Engineer: The target is CRISPR-associated endoribonuclease Cas2 1, with this sequence: MRVLYIIAYDITDARRLGQIRYFLKGYSTGGQKSVYECFLEREELKFIISKIKRLINPNEDRVHIFRIDGRSKVITLGIAVPPIDPEYFYIG

The starting design is a 63-residue minibinder: SLAEIRELIAIIKVLVKIRNIYARQVRDIPDKQSPEFKRALPLKRILEKMIPDTTALLIVAMQ

This is the structural model for those sequences.
């Protein structure tokens, strides 16, 4: 089952920014600067998270992945420490 | 914890930024039948709900 995700990224280095944009372009159904809309299956999401972790500098970069279906969930990668098991969700 | 509070604030700021992108598209795109408008309106509405829901989590974390 595919679920809509919005991937927002703040990448400090221009080279890494280009790499992230190029990679995400293959999964995107729409978006603007630093924000992509992706319809993803669970395995595609896992692959995207794995790839993003390898491309970013975790000391400088920040990526948020928002699930936009039924129960909202936030996945934070990079400089911030994500809340363990956030208790919010979207009811749409 | 202070780390959870800081991250929730960061998440709210990103949600507001994204909501504003779609809100400007809804405001500025003249053709309401365009694919751009039809994509932006539902996303704006979803983000408008996510922001207060996330703010409620922040308020709880601060107590």
């Amino acid at each position: 089952m595919r679920v809509l995700y919005i991937i927002a990224y703040d990448i400090t280095d221009a080279r890494r920014l280009g790499q992230i944009r190029y990679f995400l372009k293959g999964y995107s159904t729409g978006g603007q600067k630093s924000v992509y809309e992706c319809f993803l299956e669970r395995e595609e999401l896992k692959f995207i998270i794995s790839k993003i972790k390898r491309l970013i500098n975790p000391n400088e970069d920040r990526v948020h992945i928002f699930r936009i279906d039924g129960r909202s969930k936030v996945i934070t990668l990079g400089i911030a420490v994500p809340p363990i098991d956030p208790e919010y969700f979207y009811i749409g | 914890s202070l780390a959870e509070i800081r991250e929730l604030i960061a998440i709210i700021k990103v949600l507001v930024k994204i909501r504003n992108i779609y809100a400007r598209q809804v405001r500025d795109i003249p053709d309401k039948q365009s694919p751009e408008f039809k994509r932006a309106l539902p996303l704006k509405r979803i983000l408008e709900k996510m922001i207060p829901d996330t703010t409620a989590l922040l308020i709880v974390a601060m107590q």

Where do they meet?

Analyst: On a target surface made mostly of strands. Binder helix 1 lays I11, V14, L15 and I18 around target F66, while its E7 pairs with target R62 and its Y22 with target E37. Helix 2 reaches target E37, I68 and I91. Every structure and effect on binding here is a computed prediction, not a measurement.

Engineer: Would V14F compromise the binder's hold on the target?

Analyst: Yes, a weaker hold is predicted. Binder V14 rests against target F66, and with phenylalanine there the binder has no reliable placement. The ring may be too large for the space.

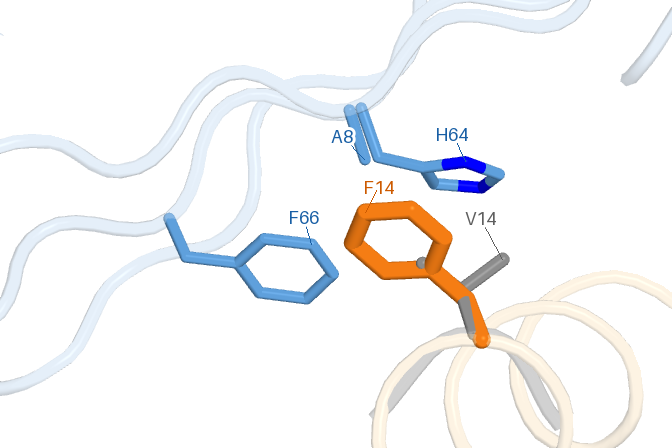
V14F laid onto the earlier pose, with the old side chain gray, the new one orange and target A8, H64 and F66 blue. Throughout, dashed lines are the polar contacts of just the one model drawn; the text goes by what most predictions agree on, which may be fewer bonds.

Engineer: How does D53Y change binding?

Analyst: It leaves predicted binding about as is. Binder D53, on helix 2, has no steady partner. The tyrosine only grazes target I75, and the pose shifts without evident benefit.

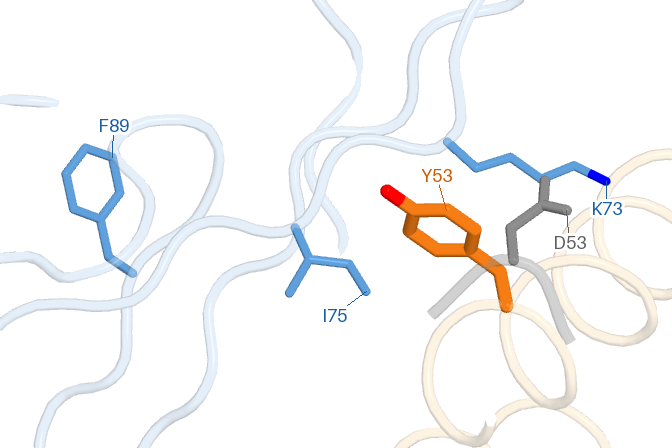
D53Y with target K73, I75 and F89.

Engineer: Is the K49R mutant a weaker or stronger partner?

Analyst: Apparently neither, as modelled. Arginine keeps the charge but gives up the lysine's packing against target I91, while binder E7 picks up target V81.

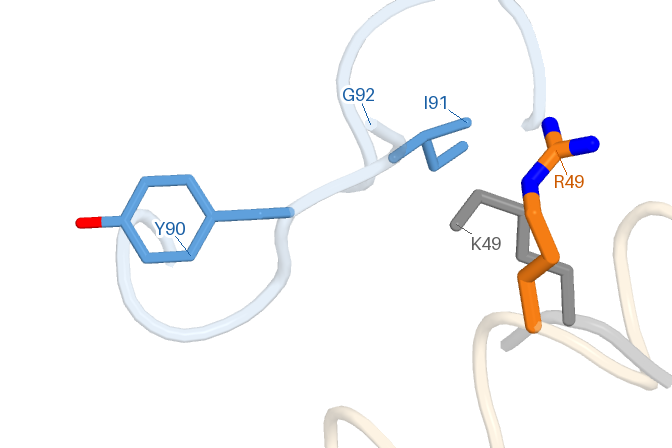
K49R with target Y90, I91 and G92.

Engineer: Does E7S hurt or help binding?

Analyst: It is predicted to hurt. Binder E7 forms a salt bridge with target R62, hydrogen-bonds to H64 and T76, and lies against P82 and P83. Serine is uncharged and probably too short to sustain that network, and the mutant's position becomes uncertain.

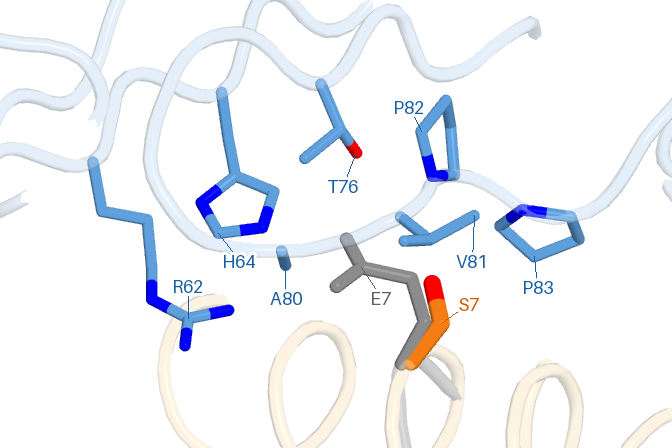
E7S laid onto the earlier pose, with target R62, H64, T76 and A80 through P83.

Engineer: Could I11Y weaken the interaction?

Analyst: Yes, that is the prediction. Binder I11 sits against target F66 and V74, a nonpolar patch. Tyrosine yields no dependable pose, perhaps because its ring and hydroxyl fit poorly there.

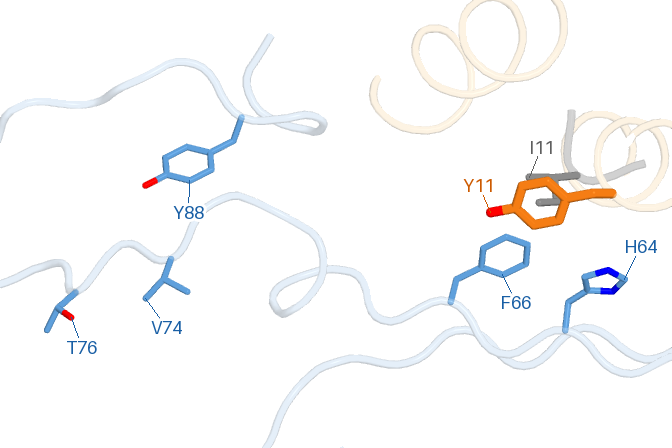
I11Y with target H64, F66, V74, T76 and Y88.

Engineer: Would K49Y loosen the hold?

Analyst: Unlikely; the computed hold stays similar. Packing on target I91 gives way to a hydrogen bond with the backbone of target G70. With arginine also tolerated, position 49 looks permissive. The starting design remains the current lead.

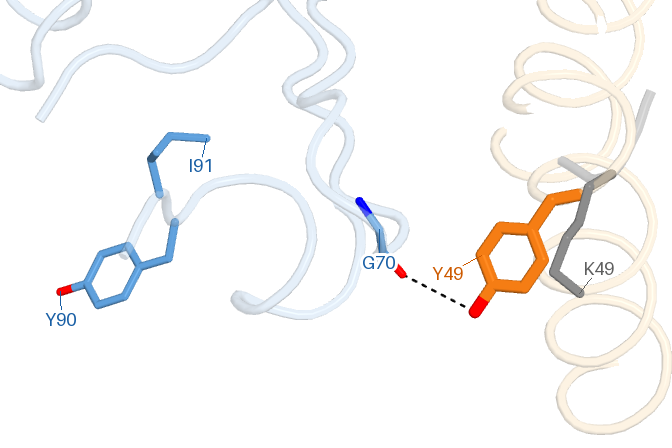
K49Y with target G70, Y90 and I91.

Engineer: What does A10W do to binding?

Analyst: It erodes predicted binding. Binder A10 just brushes target R62, and the tryptophan mutant cannot be placed with confidence. So large a side chain might crowd the neighboring salt bridge from binder E7.

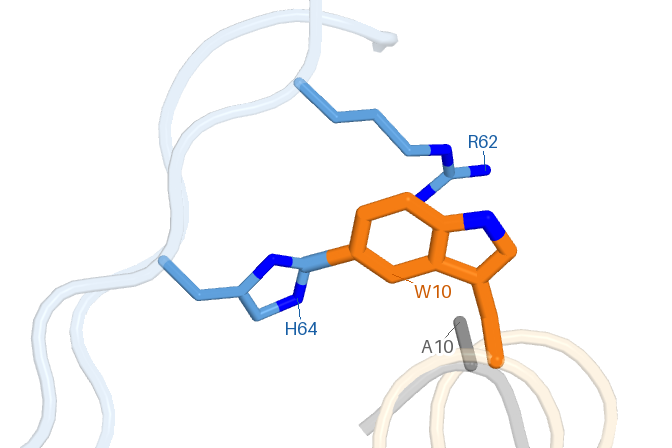
A10W with target R62 and H64.

Engineer: Does Y22N make a weaker or stronger partner?

Analyst: Weaker, the prediction suggests. Binder Y22 both leans on target E37 and hydrogen-bonds to it. Asparagine can form hydrogen bonds too, but probably lacks the reach and packing surface, and no clear pose emerges.

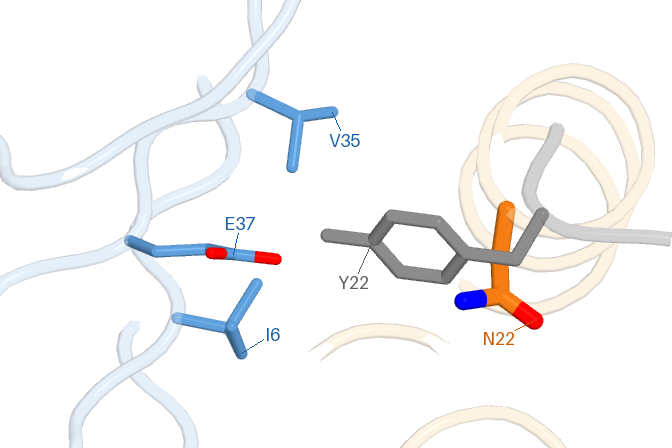
Y22N with target I6, V35 and E37.

Engineer: Say whether I46K hurts or helps.

Analyst: It helps predicted binding. Binder I46 simply packs against target I68. Lysine keeps that packing and adds hydrogen bonds to target S72 and the backbone of I68 and G70. Its long carbon chain and terminal amine seem to suit a loop offering both nonpolar surface and oxygen acceptors. Elsewhere, binder T54 gains packing and a hydrogen bond with target Y88, and binder E7 meets target V81. This mutant becomes the current lead.

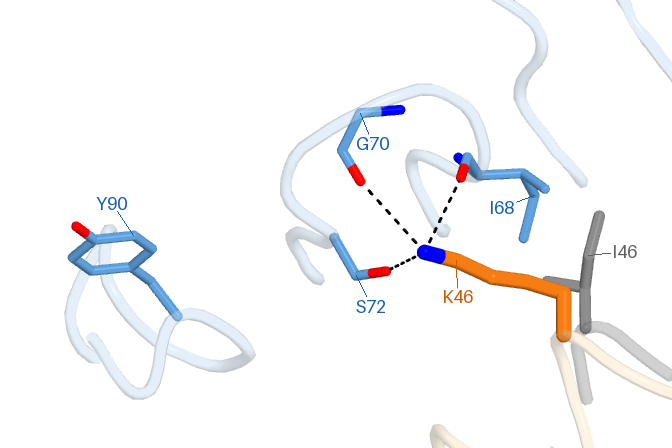
I46K with target I68, G70, S72 and Y90.

Engineer: Could K46I/M50I weaken the current lead's interaction?

Analyst: Yes, it is expected to, and the pose becomes unreliable. The pair removes the amine that bonds to the target loop and replaces binder M50, which lies on target I68 and F89, with a shorter, branched residue. Undoing I46K could explain the decline alone, so the effect of M50I is unclear.

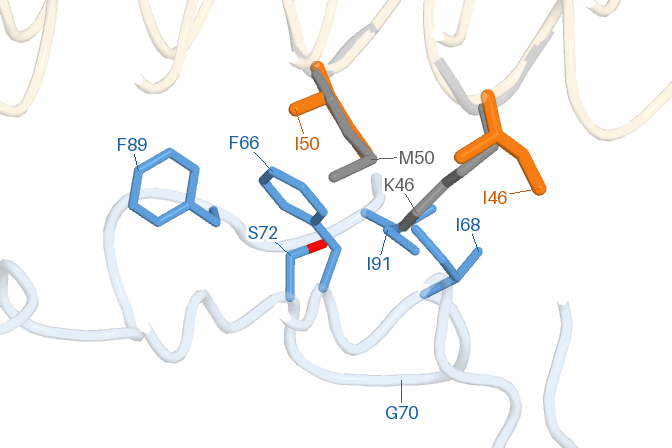
K46I/M50I with target F66, I68, G70, S72, F89 and I91.

Engineer: Would I21K compromise the hold?

Analyst: Yes, the modelled hold loosens. Binder I21 contacts target Q32 and V35. Lysine keeps Q32 and forms a salt bridge with target E37, but leaves V35, and binder T54 loses its hydrogen bond to target Y88. The new charge pair apparently does not repay those losses.

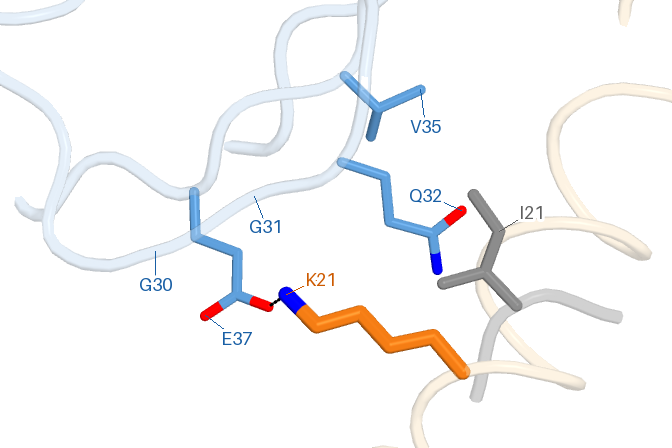
I21K with target G30, G31, Q32, V35 and E37.

Engineer: Briefly, how does K17A/K46I change binding?

Analyst: It lowers predicted binding. Binder K17 only skims target K33 and S34, whereas binder K46 bonds to the loop at target I68, G70 and S72. Without these lysines there is no convincing placement. Losing K46 may again be enough, so K17A cannot be judged separately.

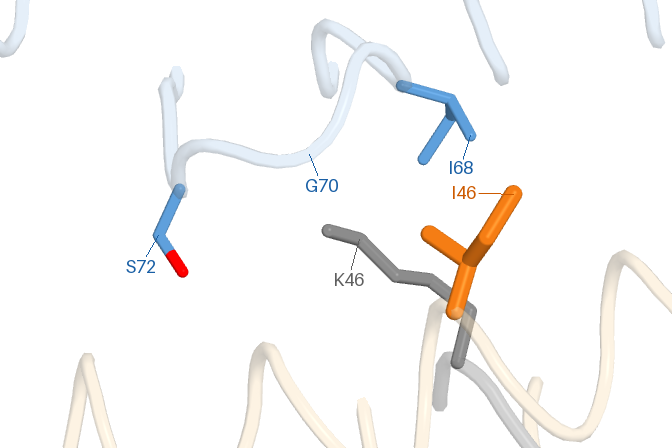
The K46I change with target I68, G70 and S72.

Engineer: Is the L8E mutant a weaker or stronger partner?

Analyst: Much weaker, by prediction. In the current lead, binder L8 nestles against target I84 and Y88. Glutamate brings a charge to that largely nonpolar surface, where shedding its water is probably costly, and the binder's position is left unresolved.

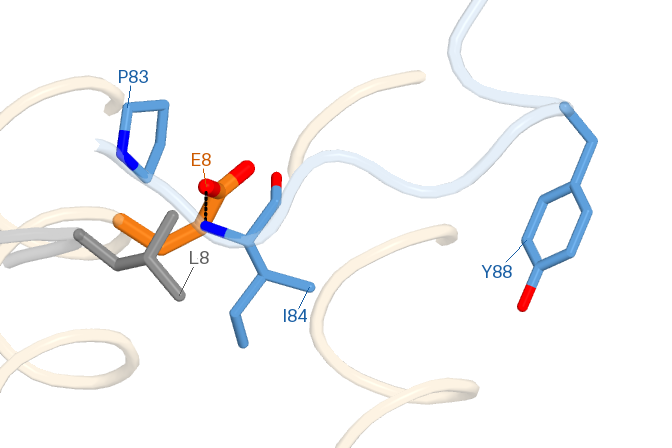
L8E with target P83, I84 and Y88.

Engineer: Does V14T/K17Y hurt or help?

Analyst: It helps predicted binding greatly. Threonine, about the size of valine, keeps the contact with target F66 while adding packing and a hydrogen bond with target H64. Binder Y17 settles against target V35, where lysine hardly engaged K33 and S34. Binder E4 and L8 gain target P83, and binder I11 gains target F89.

There are losses too: binder M50 leaves target F89, and the hydrogen bonds from binder K46 to the target I68 backbone and from binder T54 to target Y88 disappear. Both changes look useful, but neither is tested alone. They join K46 in the current lead.

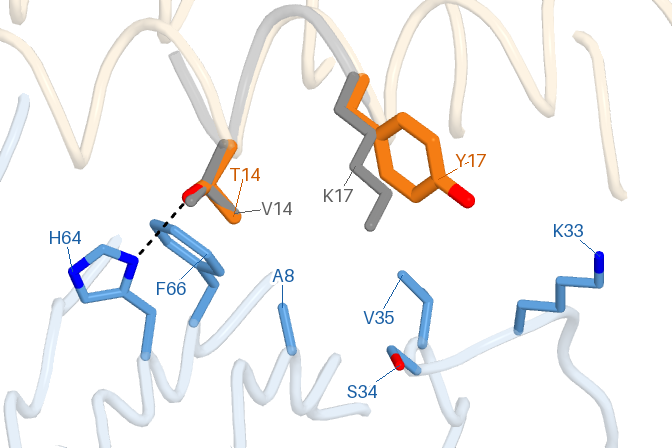
V14T/K17Y with target A8, K33, S34, V35, H64 and F66.

Engineer: Would I21Y loosen the hold?

Analyst: Yes, a large loss is predicted. Tyrosine keeps target Q32 but trades V35 for packing and a backbone hydrogen bond at G31. Binder R24 and L43 gain contacts, while binder E4, M50 and D53 lose target P83, F66 and G92, respectively. Both replacements at position 21 add a polar contact and abandon V35, suggesting that the nonpolar fit matters more.

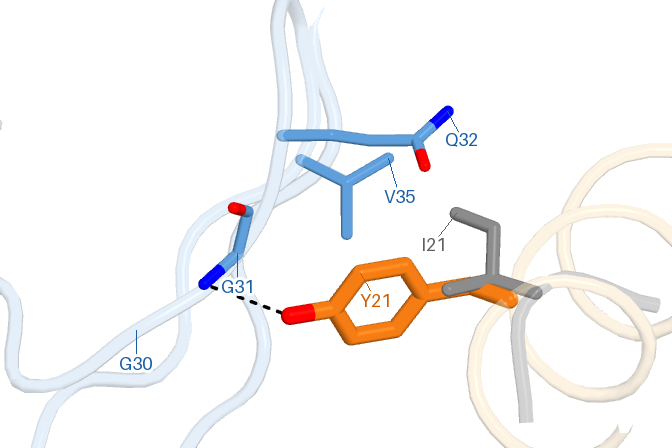
I21Y with target G30, G31, Q32 and V35.

Engineer: How does E7I affect binding?

Analyst: It sharply erodes computed binding. Binder E7 holds its salt bridge to target R62, hydrogen-bonds to H64 and the V81 backbone, and touches A80 and V81. Isoleucine cannot make those polar bonds and finds no lasting partner. The binder shifts, with its E4 and L8 leaving target P83 and its I11 leaving target H64.

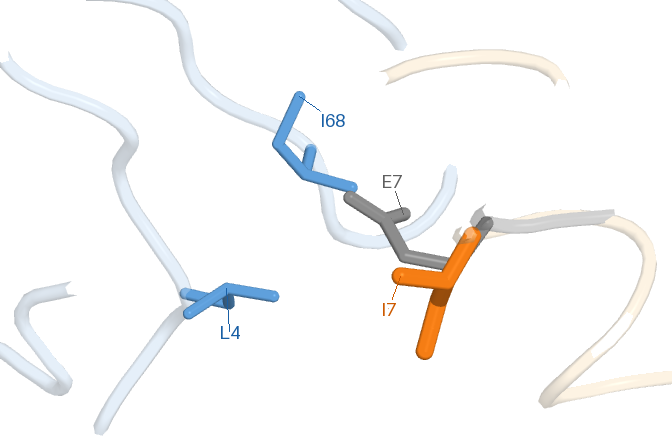
E7I with the old binder laid onto the new pose, showing target L4 and I68.

Engineer: Is the I18V mutant weaker or stronger?

Analyst: Stronger, it appears from the prediction. Valine, one carbon smaller, keeps target I6 and V35 but lets go of F66. Binder E7 gains target T76, and binder I11 gains V74 and T76, while binder E4 and L8 lose target P83 and binder L57 loses target F89. The smaller residue may let helix 1 seat better, though the contacts do not settle why. V18 is carried into the current lead.

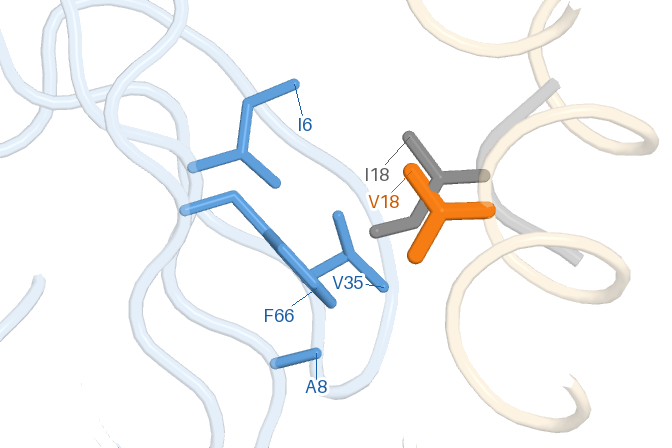
I18V with target I6, A8, V35 and F66.

Engineer: Say whether E7R/Y22E hurts or helps.

Analyst: It hurts predicted binding badly, leaving no trustworthy pose. Arginine replaces the partner of target R62 with a like charge. Glutamate does the same beside target E37, and removes the ring that rests on target I6 and E37. Repulsion is plausible at either site, but their shares cannot be separated.

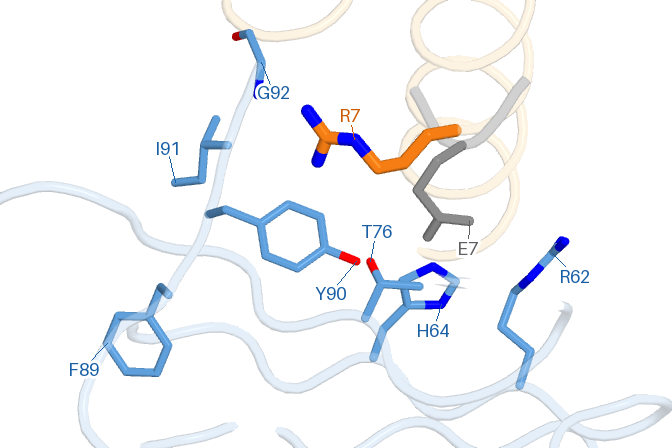
The E7R change with target R62, H64, T76 and F89 through G92.

Engineer: Could S1Y/E7T weaken the interaction?

Analyst: Yes, it is expected to weaken it greatly, and the placement is uncertain. Binder S1, in the terminal loop, scarcely reaches target I84, while binder E7 engages target R62, H64, T76 and A80. The other mutants at position 7 point to the lost carboxylate, although S1Y may contribute.

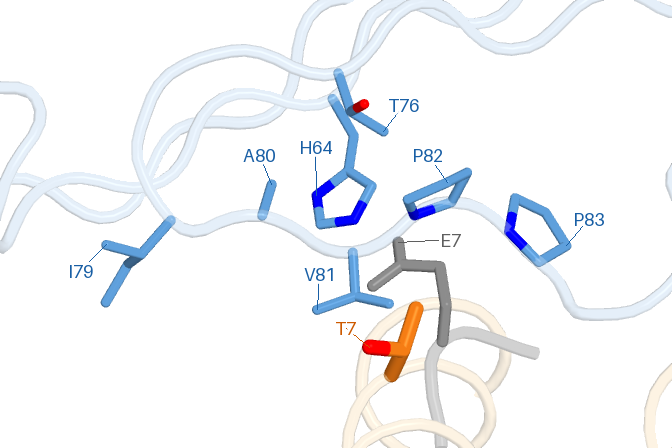
The E7T change with target H64, T76 and I79 through P83.

Engineer: Which design is best overall?

Analyst: The one carrying V14T/K17Y/I18V/I46K, which has a confidently modelled interface and is predicted to bind far better than the start: SLAEIRELIAIIKTLVYVRNIYARQVRDIPDKQSPEFKRALPLKRKLEKMIPDTTALLIVAMQ

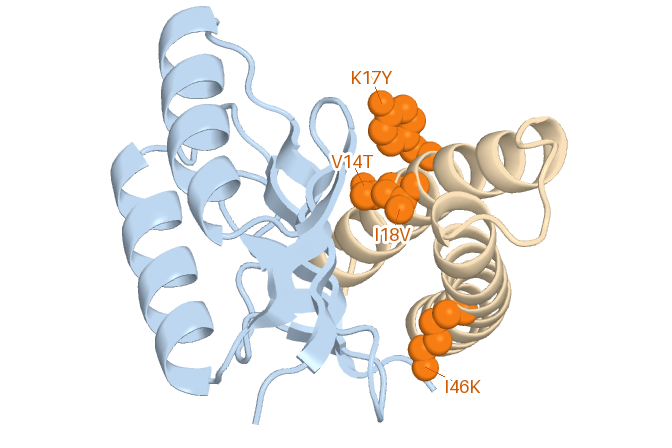
The whole final complex, with the target pale blue, the binder pale orange and side chains that differ from the start as orange spheres.

Engineer: What does this target want from a binder?

Analyst: The predictions favor a closely fitted nonpolar face on helix 1, with polar groups where the target can answer them. Binder L8, I11 and L15 cover the region around target F66, V74 and F89, while the compact V18 and I21 meet target V35. Glutamate at binder position 7 pairs with target R62 and H64, and tyrosine at 22 reaches target E37. Threonine at 14 and tyrosine at 17 are favored as a pair, facing target H64 and V35. On helix 2, lysine at 46 suits the target loop from I68 to S72, while positions 49 and 53 tolerate the replacements tried.

The predictions disfavor replacing binder E7, shortening Y22, putting a negative charge at 8, or adding large aromatic rings at 10, 11, 14 or 21. At position 21, they prefer isoleucine's packing even to a new hydrogen bond or salt bridge.